# Nanobody substitutions against a Halobellus DUF7344 domain-containing protein

Target, a DUF7344 domain-containing protein from Halobellus: MSPASGGEKLSTAEALELLASETRYRLLRAFCESDLGSDARIALPELLETISETSTEGGDGPGSESDRERERLAVELRHNHLPRLDGRDVIDWDTEADTVARGPTFDELRPLVELIDEHGDELPERW

Starting nanobody (numbered sequentially, not by an antibody scheme): QVQLVESGGGLVQSGDSLRLSCTASGRTFSLLSMGWYRQAPGKRRELVADILRDGIIYYADSVKGRFTISRDNTKDTVYLQMNSLKPEDTAVYYCNAFDIDELRSYWGKGTQVTVSS

Backbone model:
């Protein structure tokens, strides 16, 4: 019996839990589509812009409404999504530099992200 | 470009109160969304509270009802009033500033809060 260090391996249940948020899925998909390699870092403001531009939540409001939505998304990323993904080593969130990179367990989650992306039209429309 | 200086941390007993302050410089303060994060030893940094530039406030569930964030734009300062402190609140508390117009985030160096039972 070999106890695992916290967050080094994902069970299928943990992987599905991490993908139970459209925001987390979009974040992970952005890293899957990057050609930057496994050690590339993305500034949080850039990541925020990418996620908010591809949102299906009806995000084509006026400039001020779009700014409020991005500000609220930034809060949600910092409160919930980044700590959750970082805590399981799926991403590496450098809170001082405010940058995000793929973490050591990212590739364990990648097949599910790609499966969802490939079959998106076949899935229920609501997350 | 934005510099943040926290103050007000210290060692207190369970049930005590503390007030943290964070003064910003280098950018017009009213353009910044301000927040407090904390990181306990061996744990991840977590958001404690945010106050957006339009006045909307968010709190982590663990501090709701006990902590109050506020800002004074005439002093370029954000505050965190921490009441009914618990040992679980022991952490380094970091000030954060987010400039939504430039999509940039800035951090202070942190101030230690230690709550003994």
């Amino acid at each position: 019996m070999s106890p695992a260090s916290g967050g080094e391996k994902l069970s299928t249940a943990e992987a599905l839990e991490l993908l139970a948020s459209e925001t987390r899925y979009r974040l992970l998909r952005a890293f899957c589509e990057s050609d930057l390699g496994s050690d590339a870092r993305i500034a949080l403001p850039e990541l925020l812009e990418t996620i908010s531009e591809t949102s299906t939540e009806g995000g084509d409001g006026p400039g001020s409404e779009s700014d409020r939505e991005r500000e609220r998304l930034a809060v949600e990323l910092r409160h919930n999504h980044l700590p959750r993904l970082d805590g399981r080593d799926v991403i590496d969130w450098d809170t001082e530099a405010d940058t995000v990179a793929r973490g050591p367990t990212f590739d364990e989650l990648r097949p599910l992200v790609e499966l969802i992306d490939e079959h998106g039209d076949e899935l229920p429309e609501r997350w | 470009q934005v510099q943040l200086v926290e103050s007000g941390g210290g060692l207190v007993q369970s049930g005590d109160s503390l007030r943290l302050s964070c003064t910003a410089s280098g950018r017009t303060f009213s353009l910044l969304s301000m927040g407090w994060y904390r990181q306990a030893p061996g744990k991840r940094r977590e958001l404690v509270a945010d106050i957006l530039r339009d006045g909307i406030i968010y709190y982590a569930d663990s501090v709701k009802g006990r902590f109050t964030i506020s800002r004074d734009n005439t002093k370029d300062t954000v505050y965190l009033q921490m009441n009914s402190l618990k040992p679980e609140d022991t952490a380094v508390y970091y000030c954060n500033a987010f400039d939504i117009d430039e999509l940039r985030s800035y951090w202070g160096k942190g101030t230690q809060v230690t709550v003994s039972s």

All structures and binding effects here are computed predictions, not measurements.

## Step 1: L52->K + F98->D + R104->L

In the starting binder, L52 (CDR2) rests against target E71 and V75. In CDR3, F98 contacts target A74 and R104 grazes target P45. The predicted effect is unfavorable for binding. No reliable pose emerges, so contacts cannot explain the result, though charging two hydrophobic contact residues may be costly. The starting design remains the current lead.

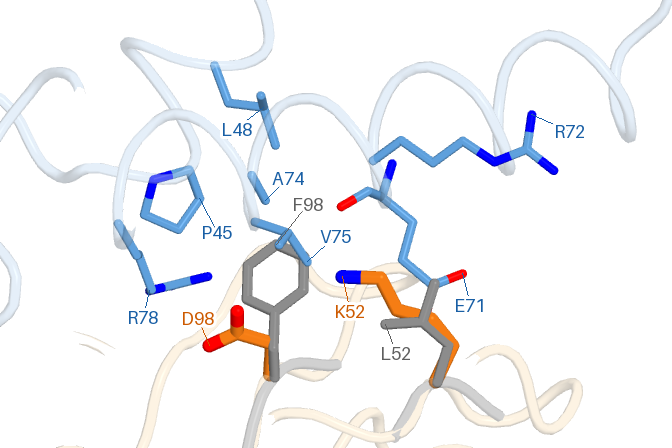
F98->D and L52->K, laid onto the earlier pose near target E71, A74 and V75, with old side chains gray, new ones orange and target residues blue. In every panel, a dashed line is a polar contact in that particular model; only those that persist from model to model count as bonds in the text.

## Step 2: F98->W + I100->F + D101->S

In CDR3, F98 contacts target A74, I100 lies against target R70 and E71, and D101 sits near the like-charged target D67. This binder is predicted to engage the target more tightly than the current lead, and replaces it. W98 reaches target L44, P45, L48 and R78, F100 covers target L48, R70, E71 and A74, and S101 makes no lasting contact. Broader aromatic packing and relief of repulsion could both contribute.

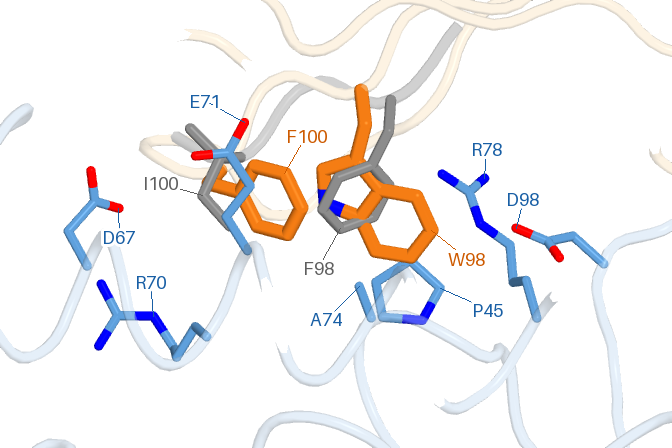
F98->W and I100->F beside target P45, R70, E71, A74 and R78.

## Step 3: F29->D + S105->N

F29 (CDR1) has no stable target contact, and S105 (CDR3) hydrogen-bonds to target D98. Against the current lead, the pair is computed to bind better, and both substitutions carry forward. N105 bonds to target R78 and D98, as suits an amide that can both accept and donate, while D29 stays off the interface. The pose also shifts, and binder R45 gains a salt bridge to target E96, so the gain cannot be assigned to one substitution.

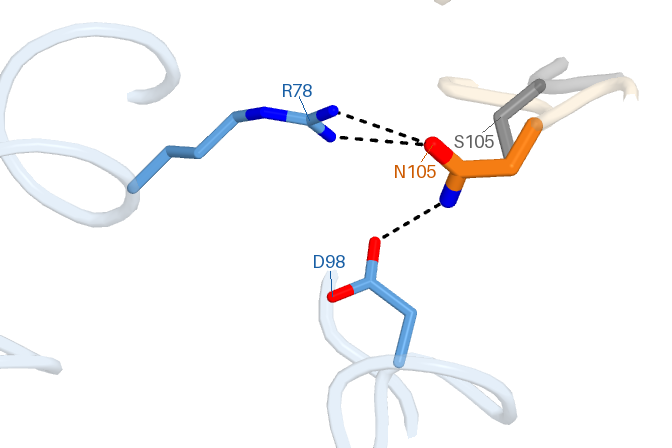
S105->N with target R78 and D98, the old binder laid onto the new pose.

## Step 4: L103->N

L103 (CDR3) leans on target P45. With asparagine in place, the model suggests better binding, and this becomes the current lead. N103 keeps the P45 contact and binder F100 picks up target L48, though binder D50 loses a salt bridge to target R78. A compact polar residue may let the loop seat F100 better.

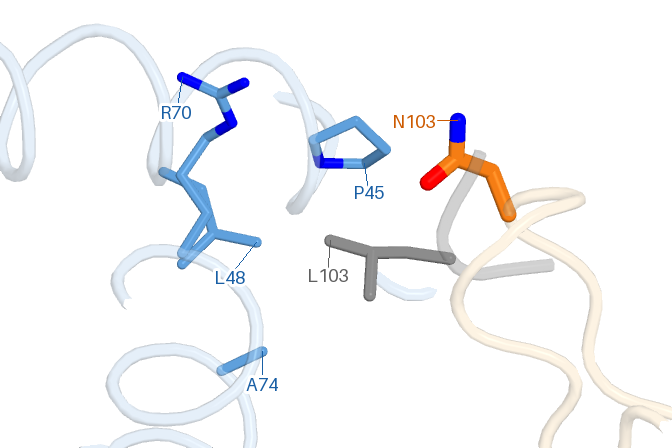
L103->N near target P45, L48, R70 and A74.

## Step 5: D50->Y + L52->I + R53->T

In CDR2, D50 hydrogen-bonds to target H79, L52 contacts target V75, and R53 forms a salt bridge with target E71. The variant is predicted to be a far worse binder than the current lead, which stays. In a shifted pose, Y50 only rests on H79, I52 keeps V75, and T53 hydrogen-bonds to E71. Losing both the H79 bond and the E71 charge pair is a plausible cause.

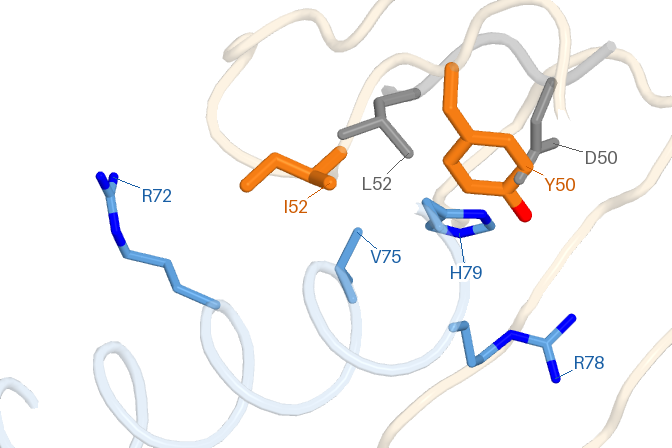
D50->Y and L52->I beside target V75, R78 and H79.

## Step 6: Y58->L

Y58 (CDR2) spans target V75 and H79. With leucine installed, the binder is expected to be greatly inferior, and the change is dropped. L58 touches only H79, and binder R53 loses its salt bridge to target E71. Leucine apparently cannot cover both residues as the ring does.

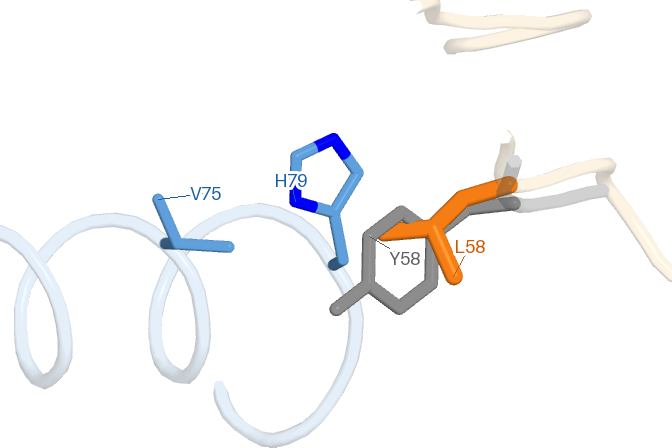
Y58->L with target V75 and H79.

## Step 7: L32->G + S33->N

In CDR1, L32 lies against target E71 and S33 only brushes target R78. The computed effect on binding is strongly unfavorable, so neither is kept. G32 nearly loses E71, while N33 bonds to that residue's backbone. The pose moves, costing the framework contacts of binder Y37 with target T95 and binder R44 with target D92. The new bond seems not to repay these losses.

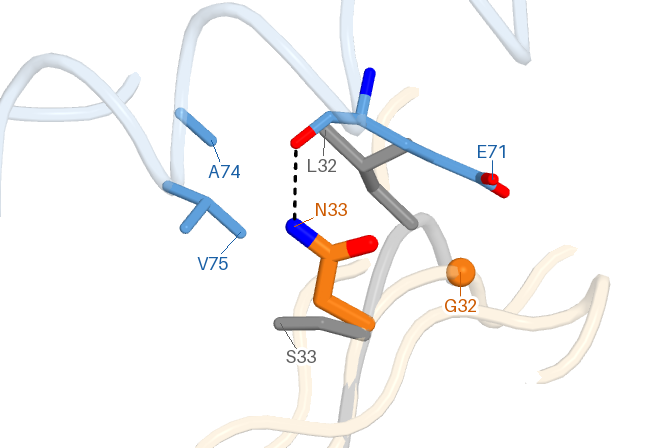
L32->G and S33->N near target E71, A74 and V75, the old binder laid onto the new pose.

## Step 8: S33->W + F100->L

S33 sits just within reach of target R78, and F100 covers target L48, R70, E71 and A74. The binder bearing both is predicted to hold far less tightly than the current lead, which stands. W33 contacts target A74, V75 and R78, but binder W98 loses the latter two, and L100 retains only R70 and E71. The tryptophans may compete for one patch while leucine underfills the neighboring one.

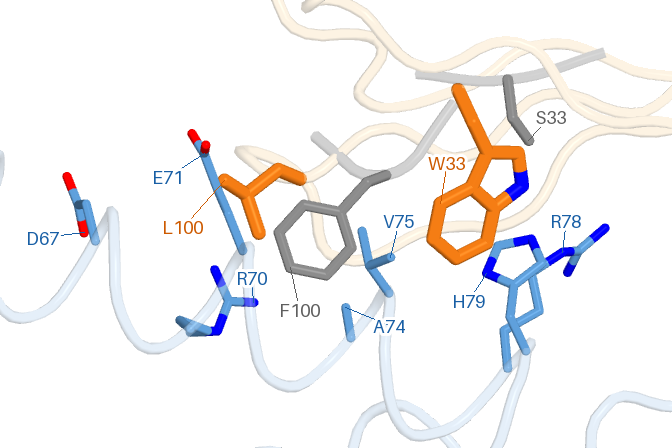
S33->W and F100->L along target R70, E71, A74, V75 and R78.

## Step 9: D50->E + N103->R

D50 bonds to target H79, and N103 contacts target P45. Relative to the current lead, modelled binding is much worse, and the pair is discarded. E50 forms a salt bridge with target R78, and R103 forms one with target E49 but approaches the positive target R70. The pose shifts, and binder N96 loses its bond to R78. The longer side chains may find their charge partners at the expense of the existing fit.

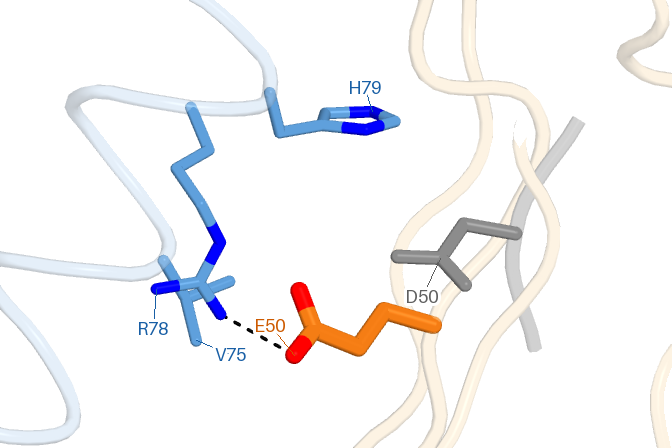
D50->E beside target V75, R78 and H79.

## Step 10: S33->V

S33 makes only glancing contact with target R78. With valine in place, the prediction is much weaker binding, so serine stays. V33 adds no contact, while binder D50 loses its bond to target H79 and binder W98 loses target V75. Even modest extra bulk here may disturb the neighbors.

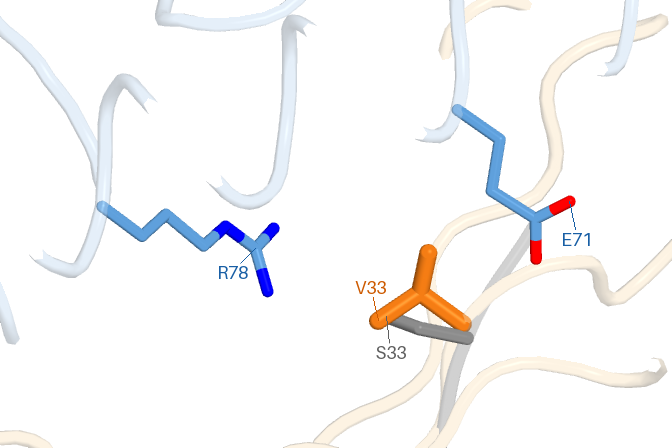
S33->V near target E71 and R78, the old binder laid onto the new pose.

## Step 11: W98->F + N105->S

These substitutions restore two starting residues. W98 covers target A74, V75 and R78, and N105 bonds to target R78 and D98. The variant is computed to be a far poorer binder than the current lead and is set aside. F98 keeps only R78, and S105 hardly reaches either partner. Both smaller side chains appear to fall short, though their effects are not separated.

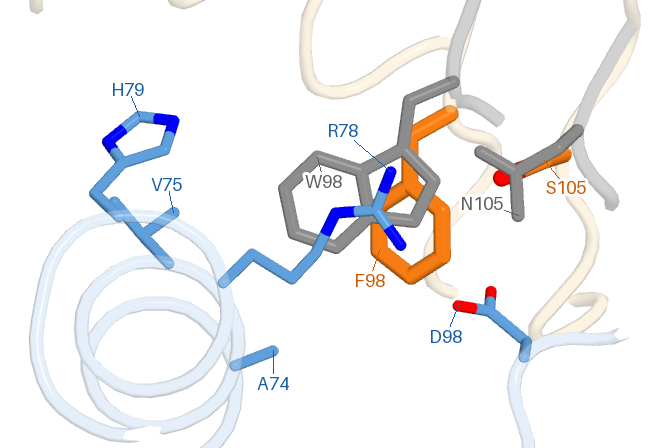
W98->F and N105->S with target A74, V75, R78 and D98.

## Step 12: D50->G + Y58->W

D50 bonds to target H79, while Y58 rests on target V75 and H79. With both substitutions installed, the binder is expected to be much inferior, and the lead is unchanged. G50 scarcely touches H79, and W58 trades V75 for target N80. As the pose moves, binder Y37 and N96 lose their bonds to target R78, which probably adds to the cost.

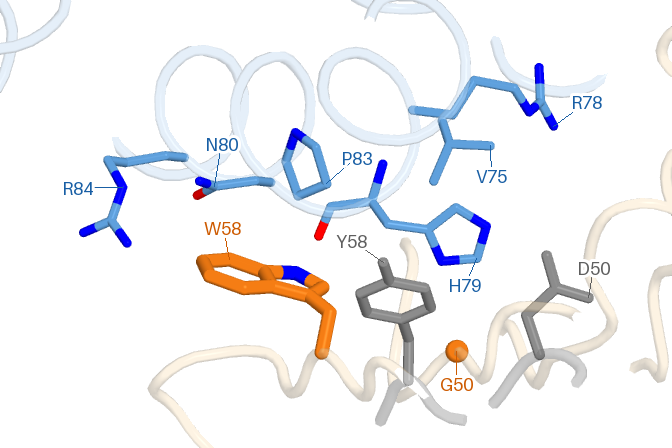
D50->G and Y58->W near target V75, R78, H79 and N80.

## Step 13: N96->Y

N96, at the base of CDR3, hydrogen-bonds to target R78. The predicted effect is highly unfavorable for binding, so asparagine remains. Y96 still bonds to R78 and also lies against it, so the contacts do not explain the drop.

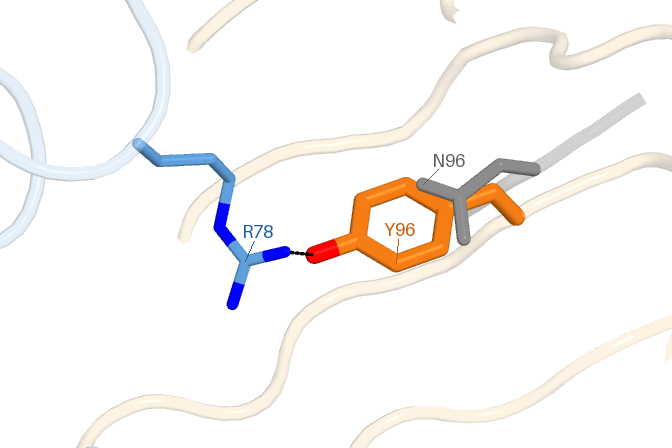
N96->Y with target R78.

## Step 14: Y58->N

Y58 lies across target V75 and H79. The binder bearing asparagine is modelled to engage far less tightly than the current lead, and is rejected. N58 keeps H79 but loses V75, with no other contact changes. Every replacement tried here loses V75, suggesting that tyrosine's value lies in covering both.

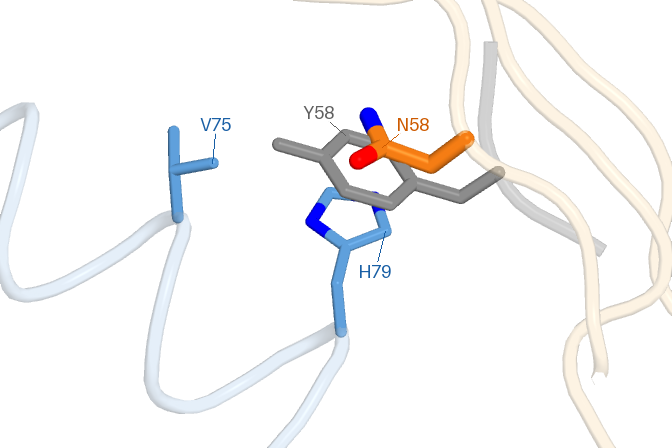
Y58->N with target V75 and H79.

## Step 15: N96->Y + F100->G + N103->S

N96 bonds to target R78, F100 sits among target L48, R70, E71 and A74, and N103 touches target P45. Compared with the current lead, predicted binding is far worse, and nothing carries forward. The model finds no dependable pose. Removing the F100 ring is a likely factor, but N96->Y is already costly alone.

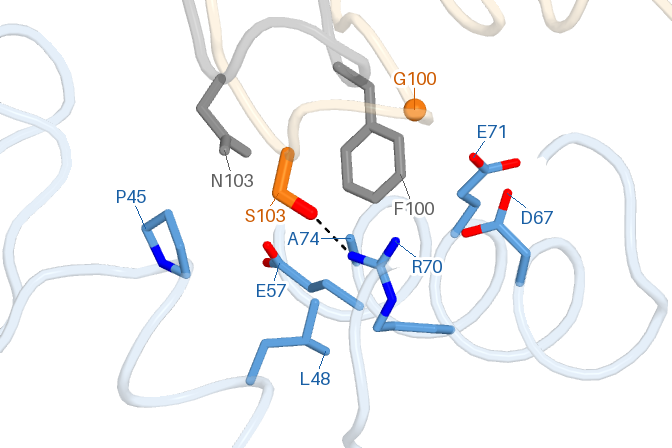
F100->G and N103->S near target P45, L48, R70, E71 and A74.

## Step 16: L52->K

L52 makes a hydrophobic contact with target V75. With lysine in place, the binder is expected to bind much worse, so leucine stays. K52 still touches V75 but gains no salt bridge, and binder N96 loses its bond to target R78. An unpaired charge beside valine is probably a poor match.

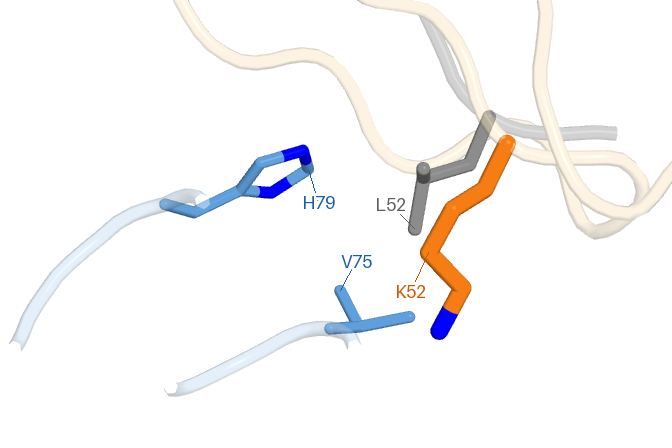
L52->K beside target V75 and H79.

## Step 17: L32->R + Y58->N

L32 contacts target E71, and Y58 contacts target V75 and H79. This variant is predicted to be a much worse binder than the current lead and is not kept. R32 forms a salt bridge with E71 and touches V75, while N58 keeps only H79. Binder R53 loses its own E71 bridge, and binder Y37 and N96 lose their bonds to target R78. R32 may simply displace R53, but Y58->N is costly alone, leaving arginine's effect uncertain.

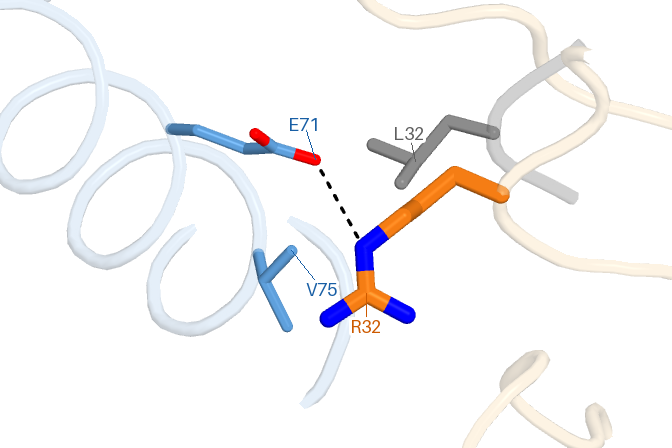
L32->R with target E71 and V75.

## Final design

The best design is the lead from step 4, predicted to bind far better than the start, with a confidently modelled interface. It carries F29->D + F98->W + I100->F + D101->S + L103->N + S105->N.

Final sequence: QVQLVESGGGLVQSGDSLRLSCTASGRTDSLLSMGWYRQAPGKRRELVADILRDGIIYYADSVKGRFTISRDNTKDTVYLQMNSLKPEDTAVYYCNAWDFSENRNYWGKGTQVTVSS

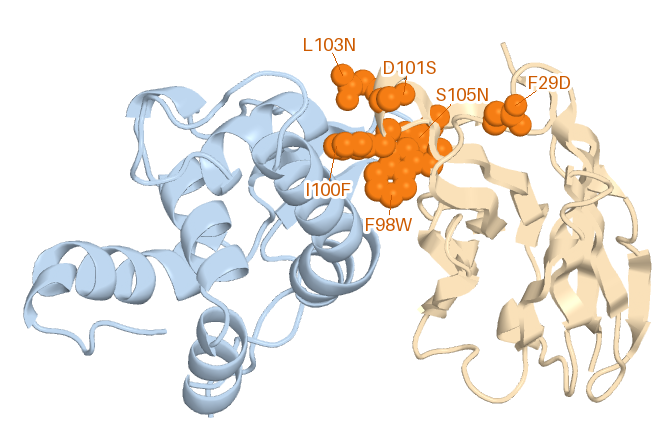
The final complex, with the target pale blue, the binder pale orange and side chains that differ from the start as orange spheres.

## What the target wants from a binder

The predictions favor aromatic cover along the target helix from R70 to H79. Binder F100 lies over R70, E71, A74 and nearby L48, binder W98 over A74, V75 and R78, and binder Y58 across V75 and H79. Binder L52 adds a hydrophobic contact at V75.

Polar partners surround this patch. Target R78 bonds to binder Y37, N96 and N105, the last also reaching target D98. Target H79 pairs with binder D50, and target E71 with binder R53. Asparagine is preferred to leucine at binder 103, beside target P45. In the framework, binder R44 and R45 form salt bridges with target D92 and E96.

The predictions argue against enlarging binder S33 or N96, replacing Y58, putting lysine at 52, or shrinking the rings at 98 and 100, although those rings changed only in combinations. They favor preserving the network around target R78 over adding salt bridges that displace existing contacts.